# Single mutations in a minibinder designed against YxaF

The starting design was a 65-residue minibinder with two helices facing its target, the putative HTH-type transcriptional regulator YxaF from Alphaproteobacteria. All structures and outcomes described here came from computation, not from experiment.

Target sequence (possibly one domain of the protein): MSSNENRDKLIRTASRLFRSKGYDGVGLKEILAAADLPKGSLYYHFPGGKVELADAATRWAGDWVARMLGQCFETAMCFEEGGVKTCETLAANAEHHNSVPACPVVSILQAAPSEPALRKTAEDIHNTWTAGLVRQAERFGVPDPHAAALSLHMRLQGAWILAYAQQSGAPFHQLAAELRKATAG

Starting binder sequence: ESEKELIEFAKSLAKFYLKQELDKVKAANGGSVSDAQLKRAIKITLFHVGPVIDFNLHFYGDDDQ

Structure prediction before any mutation:
Amino acid sequence: MSSNENRDKLIRTASRLFRSKGYDGVGLKEILAAADLPKGSLYYHFPGGKVELADAATRWAGDWVARMLGQCFETAMCFEEGGVKTCETLAANAEHHNSVPACPVVSILQAAPSEPALRKTAEDIHNTWTAGLVRQAERFGVPDPHAAALSLHMRLQGAWILAYAQQSGAPFHQLAAELRKATAG
Amino acid sequence: ESEKELIEFAKSLAKFYLKQELDKVKAANGGSVSDAQLKRAIKITLFHVGPVIDFNLHFYGDDDQ
Repeated sequence: MSSNENRDKLIRTASRLFRSKGYDGVGLKEILAAADLPKGSLYYHFPGGKVELADAATRWAGDWVARMLGQCFETAMCFEEGGVKTCETLAANAEHHNSVPACPVVSILQAAPSEPALRKTAEDIHNTWTAGLVRQAERFGVPDPHAAALSLHMRLQGAWILAYAQQSGAPFHQLAAELRKATAG
Repeated sequence: ESEKELIEFAKSLAKFYLKQELDKVKAANGGSVSDAQLKRAIKITLFHVGPVIDFNLHFYGDDDQ
């Protein structure tokens, strides 16, 4: 496996474990064992250790969420429908896997008070997601696009927290239903 | 995740998105769907299935290599 493949494998493996167990619940030994890679490979790619790996892993997962959001809005007929498609994508994956991983940002949030780099990681990712939603709200001509984008973002995050706690896509289905009602009137 | 599981997931997504798109068209068109509207709904459905599978593989996927 090439050097770039090893780095990518560490990132994907770490992201998955952090999202299932939380940052503090996962050690480097567990990540290396799951990736089937030696300790030297980890410190070669991430000299800053666990914090540096968590930053890269969380940004990688956050980018996939951002891409999914963009695609859900691509064929939407209105801003609310973009939200519906996002909820339905998250619910479909939850049902397919019979599990719900934590939001990438939530997976590192308990570490943010003691790890300034991870606080910045969390802030940067949420800002990226909100900015994308602002652009969609503007594209659809929604009044007060920043408020609409922030409201949807907060509701999506709330649904995700509940889905994670329940290990069920049901909170995503509930939010989708609420968003559909907003378009019916 | 096996090839069979992914194929069944893709089929489920296609059924779900196509029904959703057709229900919107029927609601707007008095319960009927033209050939052009059906083709558009199919295009929208196919546009979503691939990227949803892609998100699934990268966000939920196990590294077993």

Binder helix 1 lay along the target helix running from Glu81 to His96. Helix 2 stretched from target Thr75 to a largely hydrophobic patch around target Trp64, Val65 and Pro101, which received binder Phe55 and Phe59. The binder's acidic tail reached target Arg12 and Arg16. Each trial introduced one mutation into the best design so far, termed the reference.

## The end of helix 2 and the N-terminus

Trial 1, His58Met, seemed neutral for predicted binding. Near the end of binder helix 2, methionine lay against target Trp60 and Trp64 as histidine had, although binder Phe59 lost touch with target Ala61. A flexible, nonpolar chain evidently substituted for the ring without adding anything.

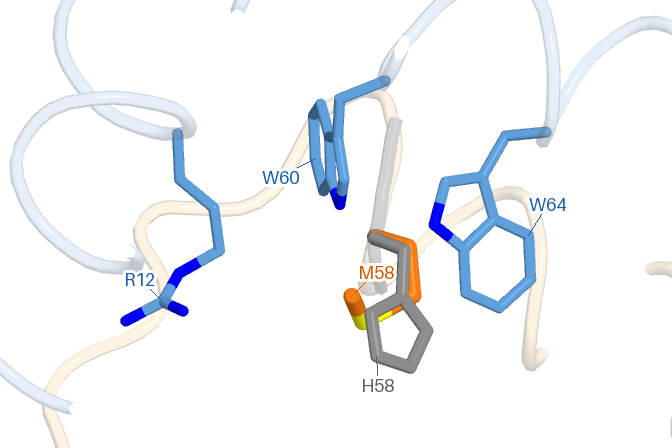
His58Met beside target Arg12, Trp60 and Trp64, with the old side chain in gray, the new one in orange and target residues in blue. The close-ups each come from a single predicted structure, whose polar contacts are dashed; a bond that most other predictions lack is treated as absent in the text.

With Glu1Leu (trial 2), the binder was predicted to bind less avidly. The N-terminal glutamate had rested against target His96 and formed a hydrogen bond with it. A leucine side chain cannot make that bond, which may explain the decline, but the mutant could not be placed reliably enough to assess its contacts.

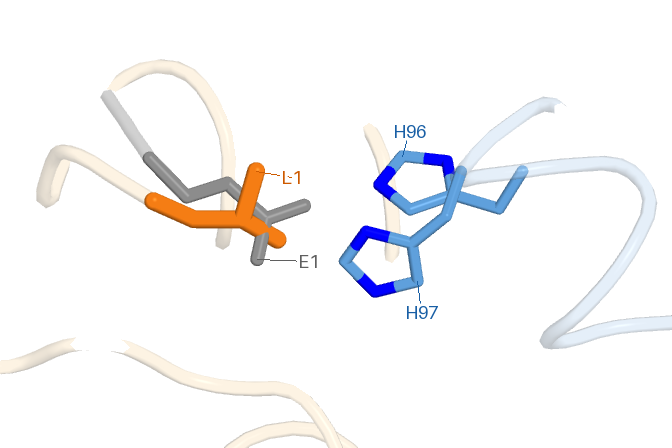
Glu1Leu with target His96 and His97.

In trial 3, Tyr60Ile brought a decline in computed affinity. At the end of helix 2, isoleucine touched the same target residues as tyrosine: Asn93, His97 and Pro101. The contacts thus did not explain the result, though a smaller, branched side chain may have covered this partly polar surface less well.

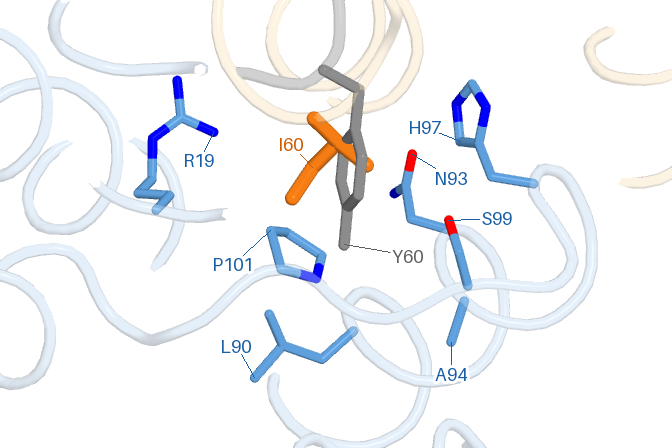
Tyr60Ile among target residues including Asn93, His97, Ser99 and Pro101.

Phe55Val (trial 4) appeared to have little effect on modelled binding. Phenylalanine had reached from helix 2 to target Trp64, Val65, Met68 and Leu90, whereas valine kept Met68 and met target Thr89 and Asn93. Binder Pro51 and Val52 gained contacts while Phe9 and Phe16 lost some, suggesting that the interface had readjusted around the smaller residue.

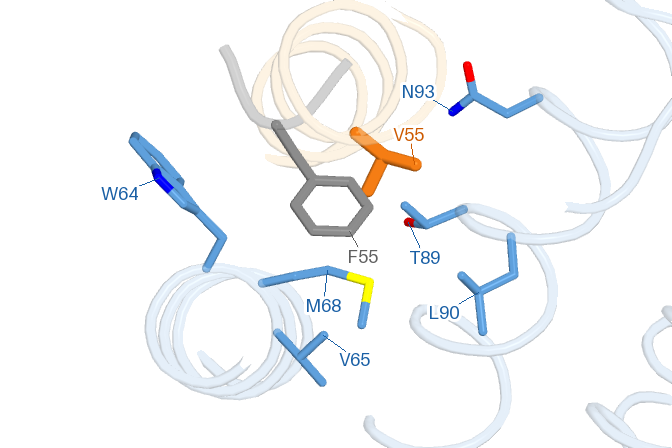
Phe55Val with target Trp64, Val65, Met68, Thr89, Leu90 and Asn93.

## Helix 1 and the hydrophobic patch

Trial 5, Gln20Glu, seemed to leave predicted binding unchanged. The helix 1 glutamine had hydrogen-bonded to target Glu88, and the mutation replaced that bond with two neighboring negative charges. Any repulsion was apparently small, perhaps because target Lys85 and Arg180 were nearby.

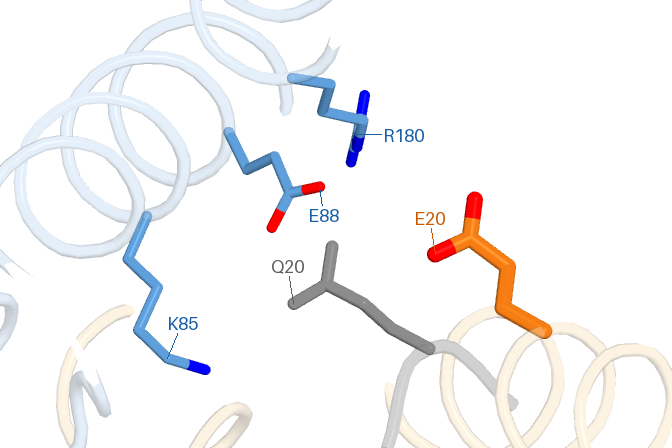
Gln20Glu with target Lys85, Glu88 and Arg180.

With Leu13Phe (trial 6), the binder was expected to bind much as before. Leucine in helix 1 had only grazed target Ala92, and the larger ring made fuller contact. Rearrangements elsewhere may have offset this: binder Phe16 left target Glu88, and binder Phe55 exchanged target Trp64 for Asn93 and Trp160.

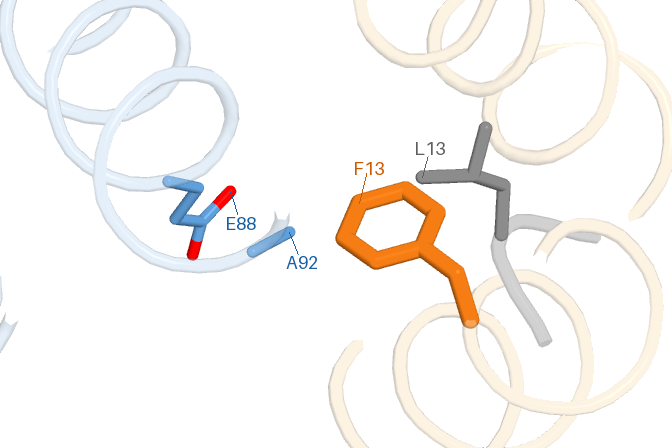
Leu13Phe beside target Glu88 and Ala92.

In trial 7, Phe55Met lowered the computed affinity. Methionine held no consistent contact in the patch that phenylalanine had occupied, and binder Glu1 no longer rested against target His96. Since valine had been tolerated, loss of aromaticity was not a sufficient explanation. The more flexible methionine may simply have failed to settle.

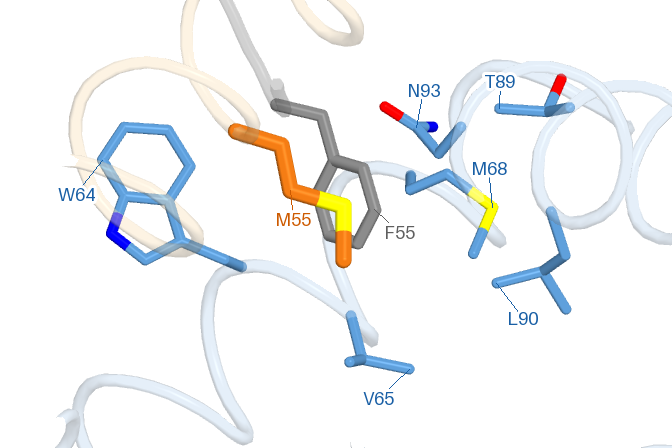
Phe55Met with target Trp64, Val65, Met68, Thr89, Leu90 and Asn93.

Phe16Met (trial 8) appeared not to alter modelled binding. The helix 1 ring had leaned against target Glu88, whereas methionine found no lasting partner. That contact between a nonpolar ring and an acidic residue probably contributed little.

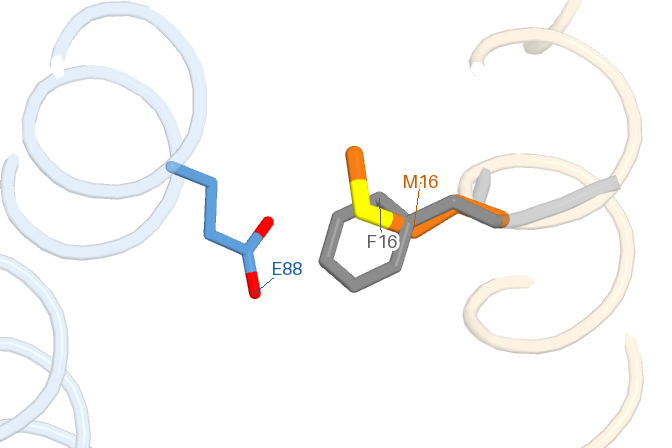
Phe16Met beside target Glu88.

## The chain ends and the middle of helix 2

Trial 9, Asp63Asn, seemed neutral for predicted binding. In the binder's tail, aspartate had formed a salt bridge with target Arg12, hydrogen-bonded to target Thr13 and touched target Lys9. The uncharged asparagine merely brushed Arg12. Interactions made by a mobile tail were presumably worth little.

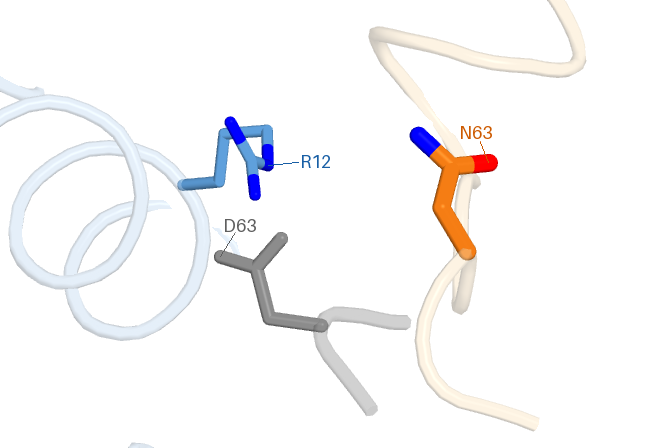
Asp63Asn near target Arg12, with the old binder superimposed on the new pose.

With Glu1Gln (trial 10), the binder was expected to bind about as well as the reference. Glutamine preserved the hydrogen bond to target His96, although its packing there loosened. Elsewhere, binder Asn56 gained a bond to target Asn93, and binder Asp62 lost its salt bridge to target Arg16. Taken with the leucine result, this suggested that hydrogen bonding mattered more than charge at the N-terminus.

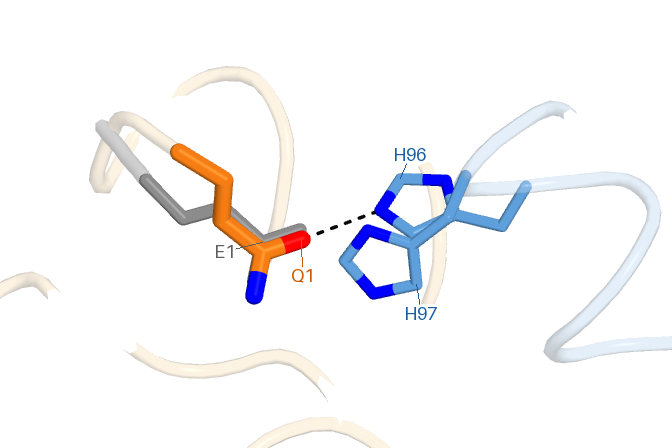
Glu1Gln with target His96 and His97.

In trial 11, Val52Thr raised the computed affinity, and the mutant became the reference. Threonine resembles valine in shape and kept its contact from helix 2 to target Thr89. The new hydrogen bonds arose elsewhere, from binder His48 to the backbone of target Lys85 and from binder Gln20 to target Arg180. The hydroxyl may have suited these polar surroundings and let the helices seat better.

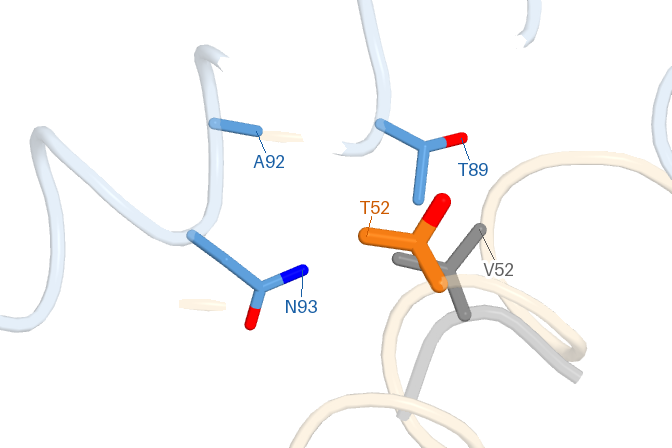
Val52Thr with target Thr89, Ala92 and Asn93.

Glu1Ser (trial 12) appeared to impair modelled binding severely. Serine did not maintain contact with target His96, probably being too short to reach it as glutamate and glutamine had. Farther away, binder His48 lost its hold on target Lys85 and Thr89, which new contacts from binder Tyr17, Lys24 and Ile44 did not make up for.

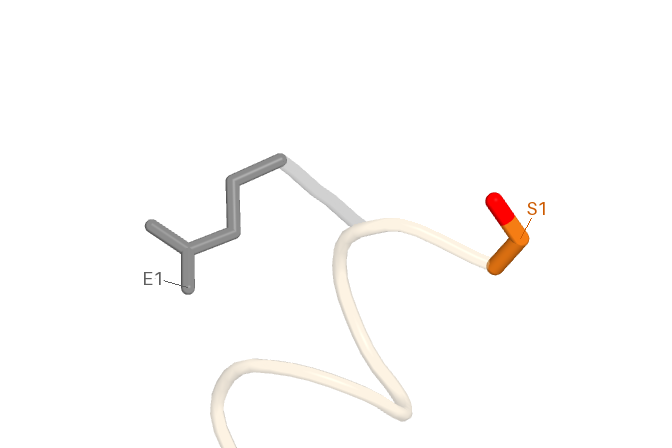
Glu1Ser, with the old binder superimposed on the new pose and no target residue close enough to be drawn.

Trial 13, Asp54Lys, seemed to weaken predicted binding greatly. Both residues lay against target Trp64 from helix 2, so the local contact did not account for the loss. The charge reversal was accompanied by the same distant changes as Glu1Ser, including detachment of binder His48 from target Lys85 and Thr89, which pointed to a shift in how the binder sat.

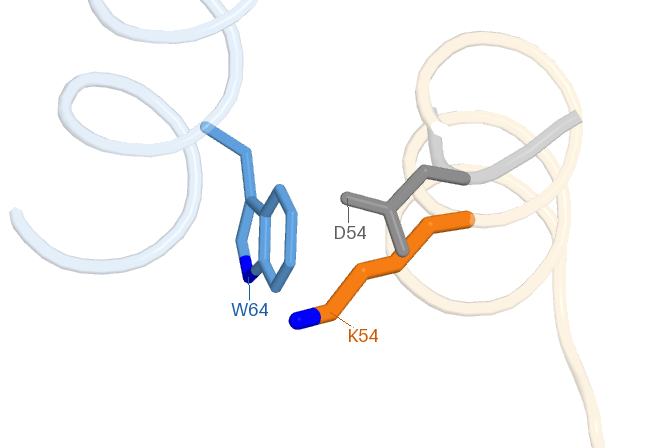
Asp54Lys beside target Trp64.

## The middle of helix 1

With Tyr17Val (trial 14), the binder was predicted to bind far less avidly. Tyrosine had made only light contact with target Glu88, Thr89 and Ala92, and valine made none that persisted. The bond from binder His48 to the backbone of target Lys85 also disappeared. The ring may have braced this region, and valine is also less suited to a helix.

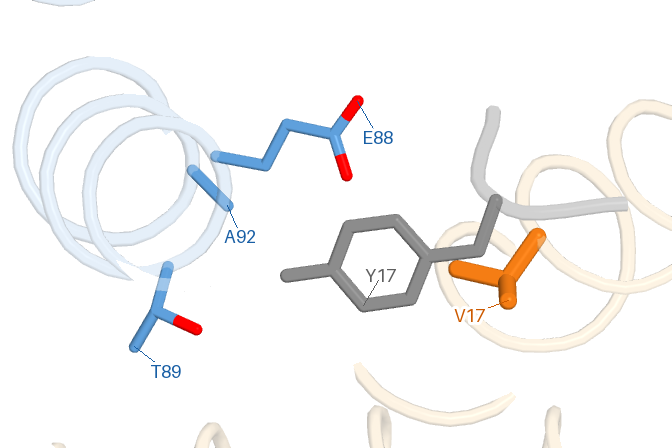
Tyr17Val with target Glu88, Thr89 and Ala92.

In trial 15, Phe16Pro reduced the computed affinity. Contact with target Glu88 was lost, but methionine had lost it without penalty. A likelier cause was distortion of helix 1, since proline lacks the backbone NH that a helix needs. Consistent with this, binder Gln20 lost its bond to target Arg180 and binder Glu21 its salt bridge to target Lys85, although helix 2 gained hydrogen bonds.

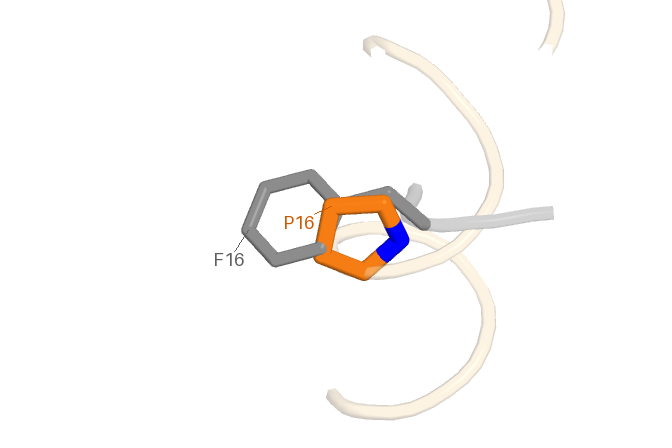
Phe16Pro, with the old binder superimposed on the new pose and no target residue near enough to be shown.

## Helix 2 and the tail

His58Phe (trial 16) appeared to improve modelled binding and was carried forward. In the reference, histidine touched only target Trp64, whereas phenylalanine also covered target Trp60 and Ala61. A flat, nonpolar ring probably complemented the tryptophans better than polar histidine or flexible methionine. Among other adjustments, binder Thr52 gained a hydrogen bond to target Thr89, and binder Asp54 left Trp64.

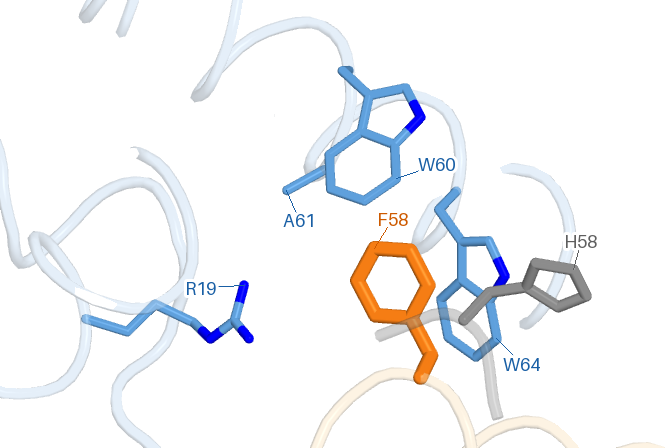
His58Phe with target Arg19, Trp60, Ala61 and Trp64.

Trial 17, Asp62Leu, seemed to weaken predicted binding. This tail aspartate had no stable target contact in the reference, and leucine only skimmed target His97. A hydrophobic residue may have been poorly suited to an exposed site near target arginines. The bond from binder His48 to the backbone of target Lys85 was again lost.

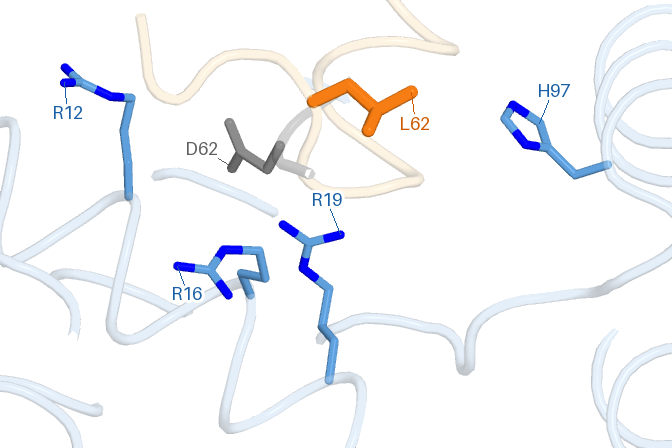
Asp62Leu with target Arg12, Arg16, Arg19 and His97.

With Pro51Val (trial 18), the binder was predicted to bind more avidly, and the mutation was retained. Valine kept proline's contact with target Gln71, which binder Phe47 now reached as well, while binder Thr52 lost its hydrogen bond to target Thr89. These modest changes did not clearly explain the gain. Removing a proline from within helix 2 may have made the helix more regular.

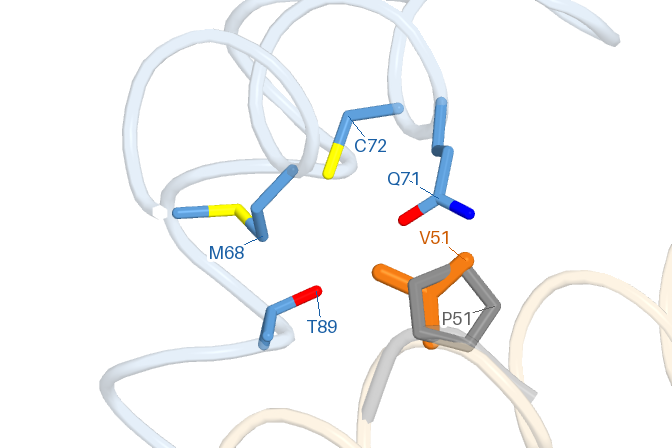
Pro51Val with target Met68, Gln71, Cys72 and Thr89.

## The resulting interface

The best design overall carried Pro51Val+Val52Thr+His58Phe. Its predicted binding was far better than that of the starting design, and its interface was modelled with confidence.

Final binder sequence: ESEKELIEFAKSLAKFYLKQELDKVKAANGGSVSDAQLKRAIKITLFHVGVTIDFNLFFYGDDDQ

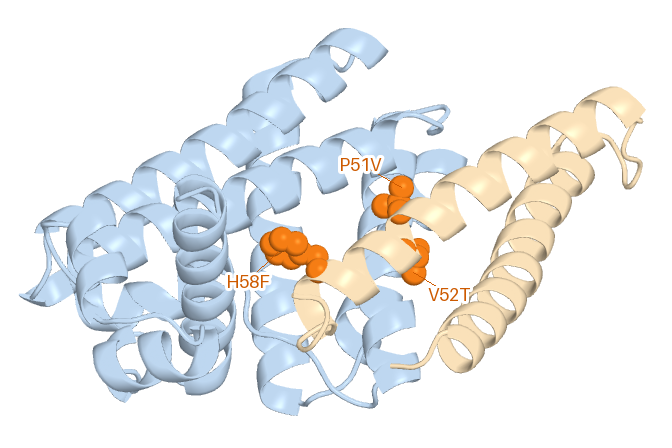
The final complex, with the target in pale blue, the binder in pale orange and side chains that differ from the start as orange spheres.

The predictions favored a binder whose helix 2 covered the target's hydrophobic patch. Binder Phe58 suited target Trp60 and Trp64, and the untested Phe59 lay against target Val65, Pro104 and Trp160. Position 55 accepted phenylalanine or valine but not methionine, and tyrosine was preferred to isoleucine at position 60. Earlier in the helix, valine was favored over proline at position 51, and threonine over valine at position 52, opposite target Thr89.

Around this core, the predictions favored a long polar residue at binder position 1 to reach target His96, and tyrosine over valine at position 17. Binder His48 was never mutated, but its bond to the backbone of target Lys85 appeared with one improvement and vanished in several declines. Binder positions 13, 16, 20 and 63 tolerated the conservative changes tried. The models argued against proline within the helices, lysine at position 54 and leucine at either position 1 or position 62.